# Tuning a minibinder against the sigma factor SigL

The target is the ECF RNA polymerase sigma factor SigL from Devosia.

Target sequence: MRTLMLAALDGDAVAYRALLSELTRYLRPWFVRRLTPAHAAHAEDLVQETLLAVHTKRHTYDRTRPFTAWLHAVAHHKFVDHIRRYAIRPTVPLDDDAPIFAPDKATDSADRHDVEVALALVPGRTADLIRQTRLEGATVAEAAALHNMSETAAKVSIHRGLKSLMQKFAGGGK

Starting binder: HKLTVEETKAELLDLFNEIIEEKDDVDDIFSEMIEVFYLMVKENPSITPEEKEELEDYLIRQMQDAQAEAEANQ

Predicted starting complex, target first:
């Protein structure tokens, strides 16, 4: 595949056609393994979307690196994009009201201590952002400013940290 | 306050580096990097379609680097 890709990038139409055939044979089982049996019919659409993406993103291929590394990046991006279109309602908001740790003011002193123990399980900056917004009453904008980051990046960090804590509290269970 | 494309790339890179340090599996790393990209870029109405395309190219390049780094650690 790499040899055909390099020739195709140099304008060889025969190599490009051969590349598309090889990509189809490679990608179909690659997608089938990642889909549930109920969704196996989506594999053909994903192959076609990925072939288009190989064309439109070809300039992002680093010729010094393995072609399969780049192909997997492109294919996985299309897989997630496809799954989000079929599995997800309108996007979950990045707001700060997704409460794993939503303490009530009067009754939650012990809960705050439990939250502090849990925060030791996340990266330091993310832990600080969660503490500042969820326990210390800062807005996300105020916490972001303290860490020299955008409000959007702070929201994403908090979202990821809370999700990680939910998974750890569930004990890896259901 | 709207970030430039270069400032957005810098913030994406910080989050991608956190993911690479937290995860060992390449498929998990990719899924998390793409989720970060969606939340910061694709779902951000302040980012133009042209900027989204440039940032998508950046994502693909960073995913190649992340895979190479993850495989070198194995």

Every structure and outcome here is a computer prediction, with no laboratory measurement behind it.

## 1. What does Glu11→Ser do?

The calculation disfavors it. In the binder's first helix, Glu11 hydrogen-bonds to the target's Ser150, including its backbone, and rests against Ala153. Serine only grazes these residues, probably because it is too short to place its hydroxyl where the carboxylate sat.

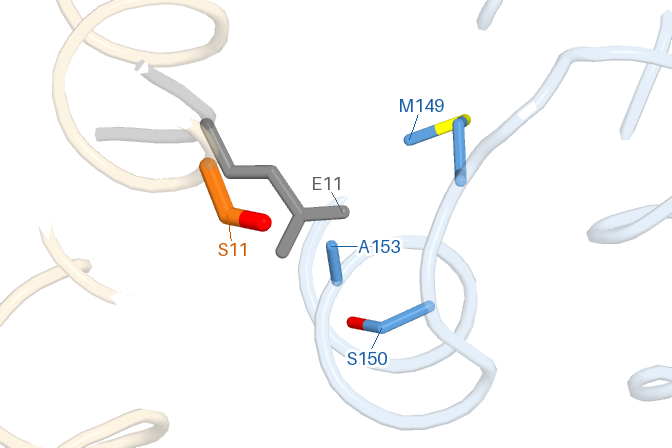
Glu11→Ser beside target Met149, Ser150 and Ala153, with the old side chain gray, the new one orange and the target's residues blue. Dashes in these pictures mark polar contacts in a single prediction; the description keeps to bonds found in a majority of the models.

## 2. How does Glu56→Pro + Gln64→Met fare?

This mutant is strongly disfavored. Both replacements fall in the binder's third helix. Proline gives up Glu56's salt bridge to target Lys57 and its hydrogen bond to His77. Methionine still lies against target Trp70 but loses Gln64's bonds to the backbone of Thr60 and Asp62. Either loss could matter, and proline may also distort the helix.

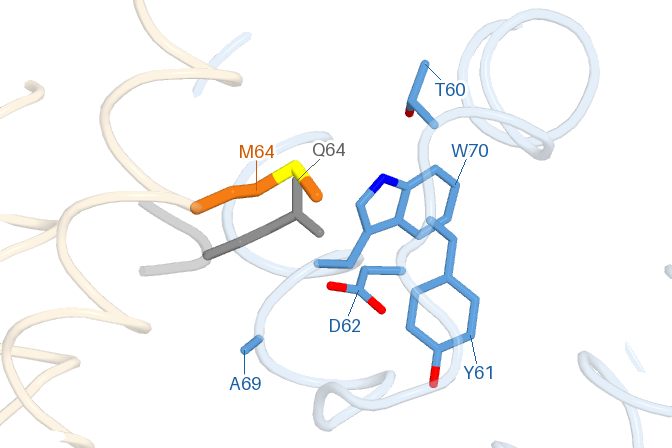
Gln64→Met near target Thr60, Asp62 and Trp70.

## 3. What about Gln64→Tyr?

The calculation is indifferent, so glutamine stays. Tyrosine spreads over the target's Tyr61, Asp62, Arg65, Ala69 and Trp70 and hydrogen-bonds to the backbone of Asp62 and Pro66. It seems to trade one workable grip on this loop for another, with no gain from the wider contact.

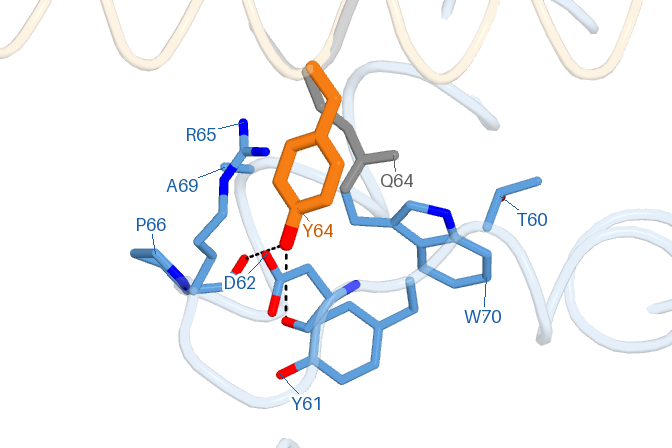
Gln64→Tyr among target Tyr61, Asp62, Arg65, Pro66 and Trp70.

## 4. What comes of Tyr38→Phe + Glu56→Asn?

The pair is heavily disfavored. Tyr38, in the binder's second helix, hydrogen-bonds to target Asp81 and leans on Arg84, whereas phenylalanine, lacking the hydroxyl, only brushes Val80. The shorter, neutral Asn56 loses the salt bridge to target Lys57 and hardly reaches His77. The binder shifts position, perhaps because two polar anchors go at once.

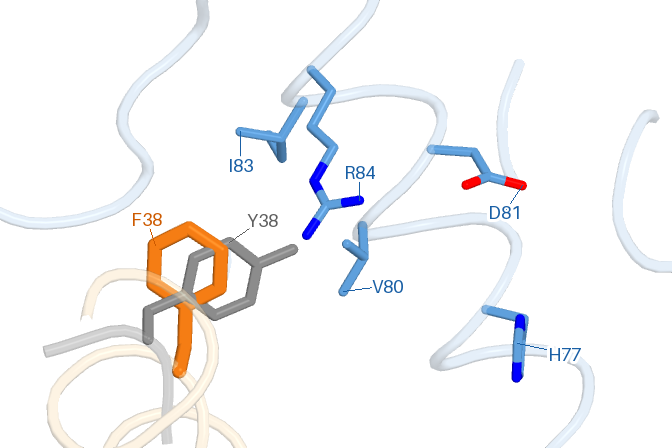
Tyr38→Phe near target Val80, Asp81 and Arg84.

## 5. How about Asp14→Gln + Phe30→Leu?

The calculation favors this mutant, and it becomes the best design so far. In the first helix, Asp14 scarcely meets target Arg125, while the longer glutamine lies against it and forms a hydrogen bond. In the second, leucine keeps Phe30's contact with target His76 but lets go of His72 and Ala73. Binder Glu69 also gains a salt bridge to target Arg65. The improvement cannot be assigned to either replacement alone.

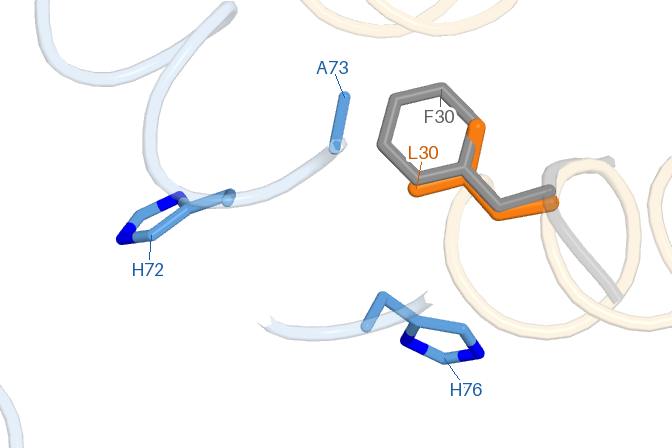
Phe30→Leu beside target His72, Ala73 and His76.

## 6. What happens with Ile60→Val?

Valine is disfavored. In the best design so far, Ile60 of the third helix rests against target Lys57. One carbon smaller, valine only skims the target's Thr60, Trp70, Ala73, Val74 and His77. This partly nonpolar patch appears to suit isoleucine's extra reach.

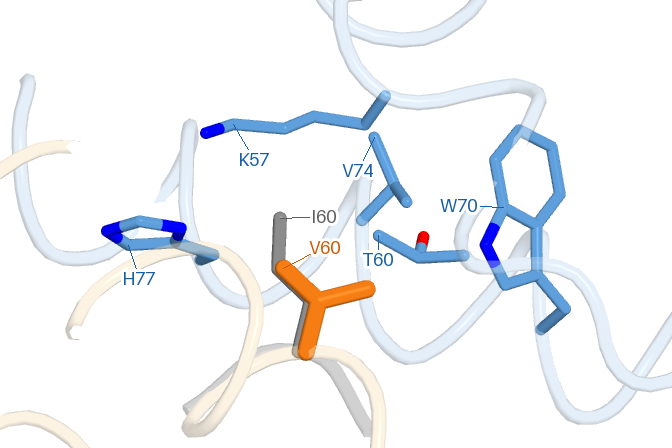
Ile60→Val among target Lys57, Thr60, Trp70, Val74 and His77.

## 7. Where does Glu32→Arg + Ile60→Lys lead?

It is sharply disfavored, and the prediction cannot place the binder reliably, so the new contacts are unknown. Glu32, in the second helix, had formed a salt bridge with target Arg160, and Ile60 had touched target Lys57. Putting a positive charge beside each plausibly causes repulsion.

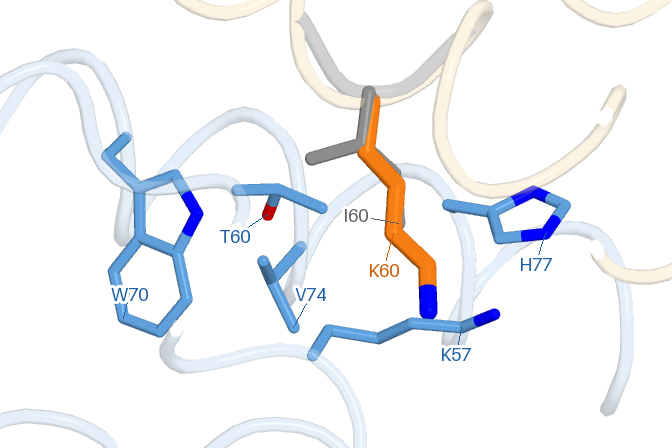
Ile60→Lys, laid onto the earlier design's pose, near target Lys57, Thr60 and Trp70.

## 8. What is the effect of Asp27→Asn + Tyr38→Gln + Ala68→Gln?

The calculation disfavors the trio by a wide margin. Binder position 27 stays at the fringe of target Arg34 and His76, and Gln68 adds a hydrogen bond to target Arg65. Gln38 bonds to target Arg84 but loses tyrosine's packing there and its bond to Asp81. Binder Gln14's bond to target Arg125 goes too. The new bonds apparently do not make up for the losses.

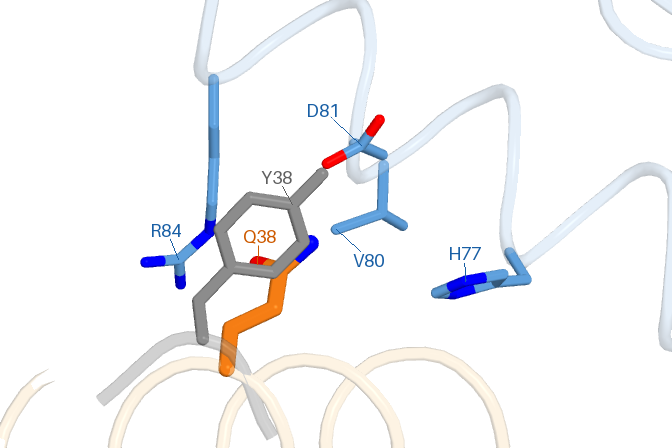
Tyr38→Gln near target Asp81 and Arg84.

## 9. How does Leu3→Tyr + Glu53→Asp + Ile60→Pro turn out?

This mutant is also strongly disfavored. In the binder's opening loop, Tyr3 goes beyond leucine's contact with target Ser150, hydrogen-bonding to the backbone there and at Met149. But binder Asp53 and Pro60 hold no lasting contact, where their predecessors touched target Lys57, and the binder moves. Proline within the third helix is a likely cause, though it is not tested alone.

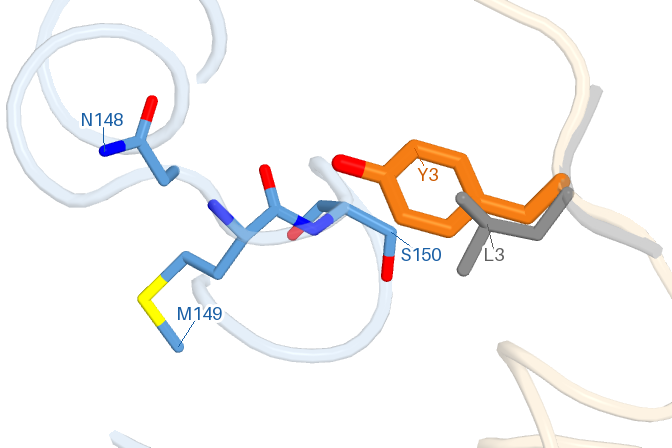
Leu3→Tyr beside target Met149 and Ser150, with the old binder laid onto the new pose.

## 10. What about Asp27→Lys + Arg61→Lys + Glu71→Ala?

The calculation weighs heavily against it. Binder Lys61 lies on target Thr60 just as arginine did, while Lys27 and Ala71 lose what were only faint contacts. Elsewhere, binder Leu30 leaves target His76 and binder Glu69 loses its salt bridge to target Arg65. Lys27 may be repelled by target Arg34, but the contacts do not clearly explain so large a drop.

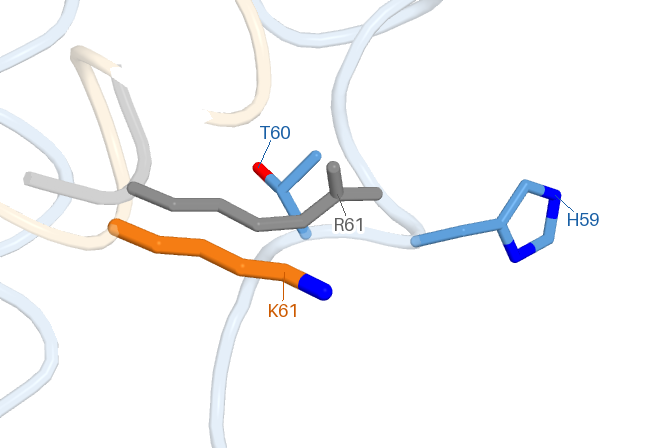
Arg61→Lys near target His59 and Thr60.

## 11. What does Leu39→His change?

Histidine is favored and is carried forward. This second-helix position switches partners, from target Val156 to Leu94. The flat ring may fit better against that loop, although no new hydrogen bond appears and the contacts alone leave the gain unexplained.

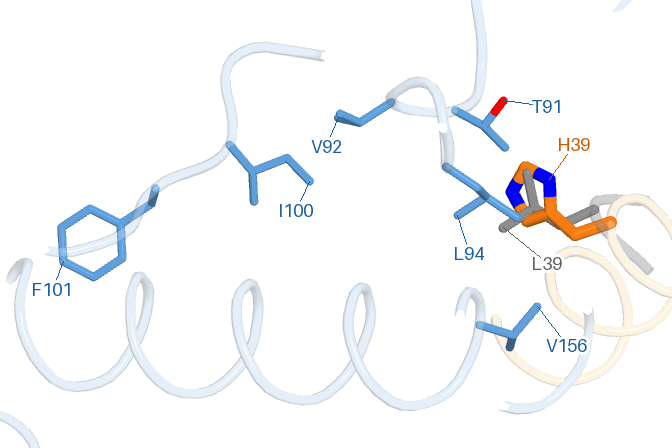
Leu39→His among target Thr91, Leu94 and Val156.

## 12. How does Asp57→Ile + Gln64→Ala + Glu71→Met do?

The combination is disfavored. Binder Ile57 still touches target Thr60 but cannot make aspartate's salt bridge to Lys57 or its hydrogen bond to His59. Ala64 keeps only target Trp70, dropping the bonds to the loop backbone. Met71 settles against target Ala69, but the added nonpolar contact probably cannot offset the polar losses along the third helix.

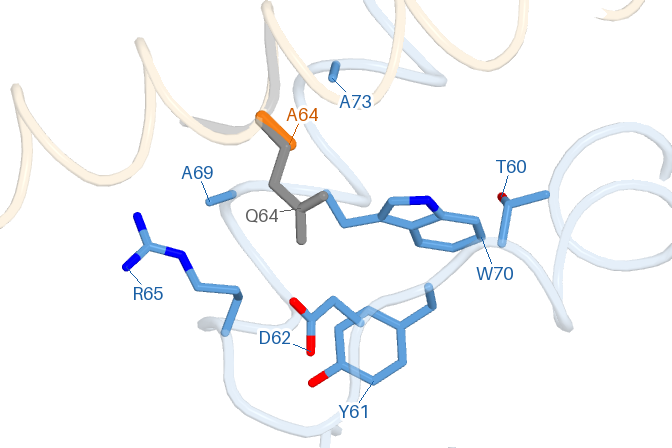
Gln64→Ala near target Thr60, Asp62 and Trp70.

## 13. What follows from Glu32→Thr + Glu71→Val?

The calculation strongly disfavors this pair. Binder Thr32 still touches target Arg160 but has no charge for a salt bridge, and Val71 finds no stable partner. Binder Glu35 and Glu43 also lose their salt bridges to target Arg84. Since Glu71 was barely engaged, the lost charge at 32 is the likelier cause.

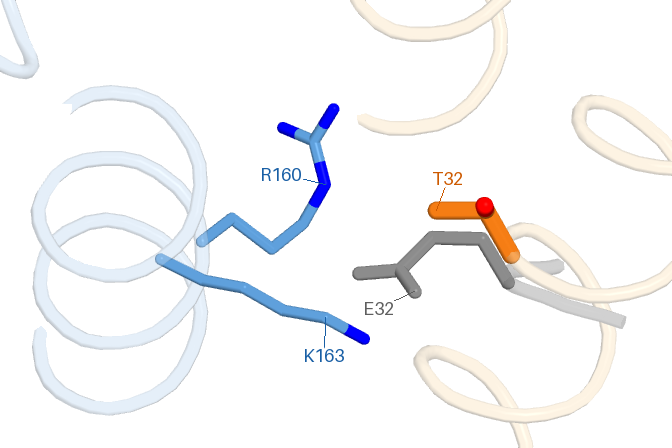
Glu32→Thr beside target Arg160 and Lys163.

## 14. What happens with Leu30→Gln + Gln67→Glu + Glu71→Met?

This mutant is favored, and all three replacements join the best design so far. Binder Gln30 adds a hydrogen bond to target His76, and Glu67 adds one to His72, both while keeping the earlier packing. Near the end of the third helix, Met71 lies across target Pro66, Thr68 and Ala69, which glutamate only grazed. Polar partners for histidines and a flexible nonpolar chain for that small patch make chemical sense, but their separate contributions are unknown.

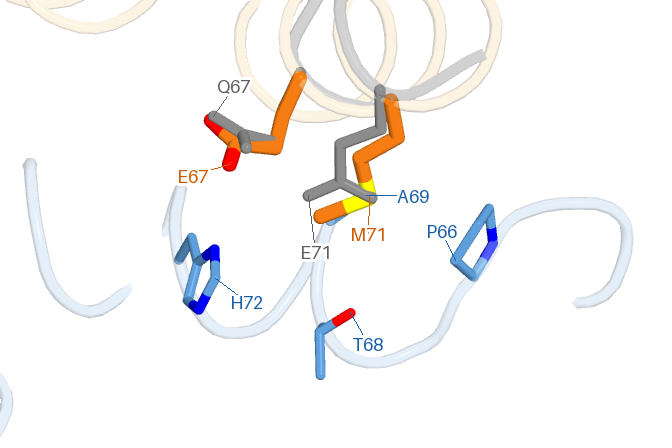
Glu71→Met and Gln67→Glu against target Pro66, Thr68, Ala69 and His72.

## 15. How does Ile19→Trp + Val36→Arg + Ile60→Gln fare?

It is severely disfavored, and no trustworthy arrangement of the complex emerges. The original residues, one in each binder helix, rested on target Arg160, Val156 and Lys57, respectively. A bulky ring, a charge and a polar amide could each upset that packing, and the result cannot tell them apart.

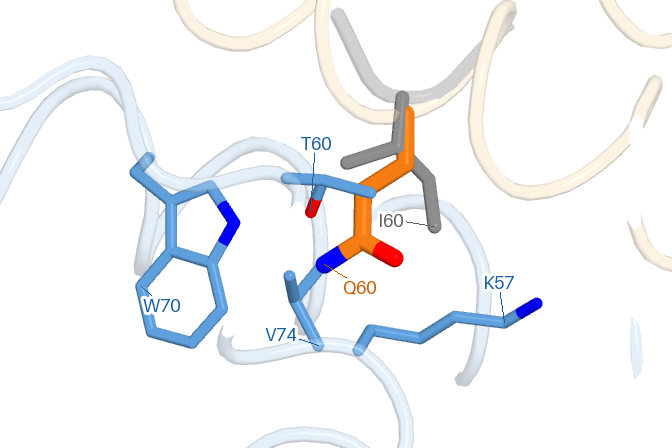
Ile60→Gln, laid onto the earlier design's pose, near target Lys57, Thr60 and Trp70.

## 16. What does Ile19→Val do?

The calculation has no real preference, and isoleucine is kept. Valine nearly loses touch with target Arg160, and binder Val36 slips off target Val156. Packing at 19 may matter little while binder Glu18, Glu22 and Glu32 remain to pair with that arginine.

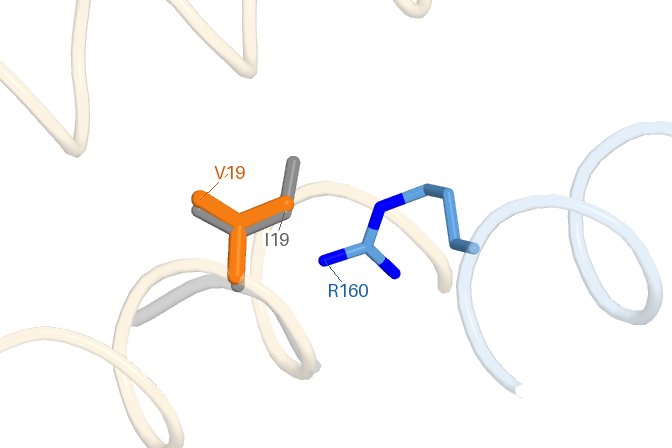
Ile19→Val beside target Arg160.

## 17. What comes of Asp57→Arg + Glu67→Asp?

The calculation disfavors it strongly. Binder Arg57 loses aspartate's hold on target Lys57, His59 and Thr60, plausibly through repulsion from the lysine. Asp67 keeps its charge but seems too short to hydrogen-bond to target His72. The binder shifts, and its Gln30, Glu56 and Arg61 lose packing as well.

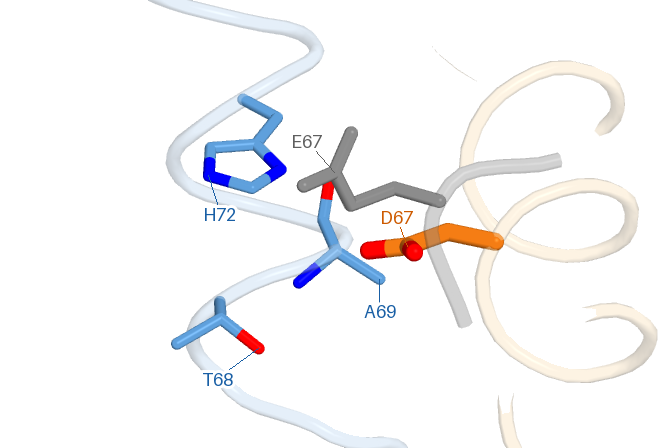
Glu67→Asp near target Ala69 and His72.

## What does SigL want from a binder?

The best design overall is mutant 14, which the calculation favors far above the start. It carries Asp14→Gln + Phe30→Gln + Leu39→His + Gln67→Glu + Glu71→Met, and its interface is predicted with confidence.

Final binder: HKLTVEETKAELLQLFNEIIEEKDDVDDIQSEMIEVFYHMVKENPSITPEEKEELEDYLIRQMQDAEAEAMANQ

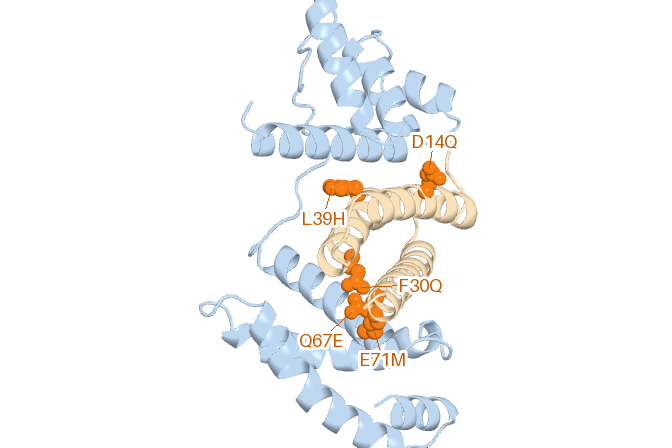
The final complex, with the target pale blue, the binder pale orange and the side chains that differ from the start as orange spheres.

The predictions favor acidic side chains facing the target's basic ones: binder Glu18, Glu22 and Glu32 around Arg160, and binder Glu56 and Asp57 at Lys57. Every mutant that replaces 32, 56 or 57 is disfavored, though each also carries other changes.

They also favor polar side chains long enough to reach their partners. Binder Glu11 meets target Ser150, Gln14 meets Arg125, Gln30 meets His76 and Glu67 meets His72. Only position 11 is tested alone. At binder position 64, glutamine and tyrosine do about equally well, and both bond to the backbone of the target's loop.

For packing, the preferred binder residues are isoleucine at 60 and histidine at 39, each supported by a single replacement. Tyr38 on target Arg84 and Met71 on target Pro66, Thr68 and Ala69 have only the support of combined changes, while position 19 accepts valine as well as isoleucine.

The predictions argue against positive charges next to the target's lysines and arginines, proline in the third helix, and shorter side chains at 11 or 60. Extra contacts alone are no guarantee of a better predicted interface.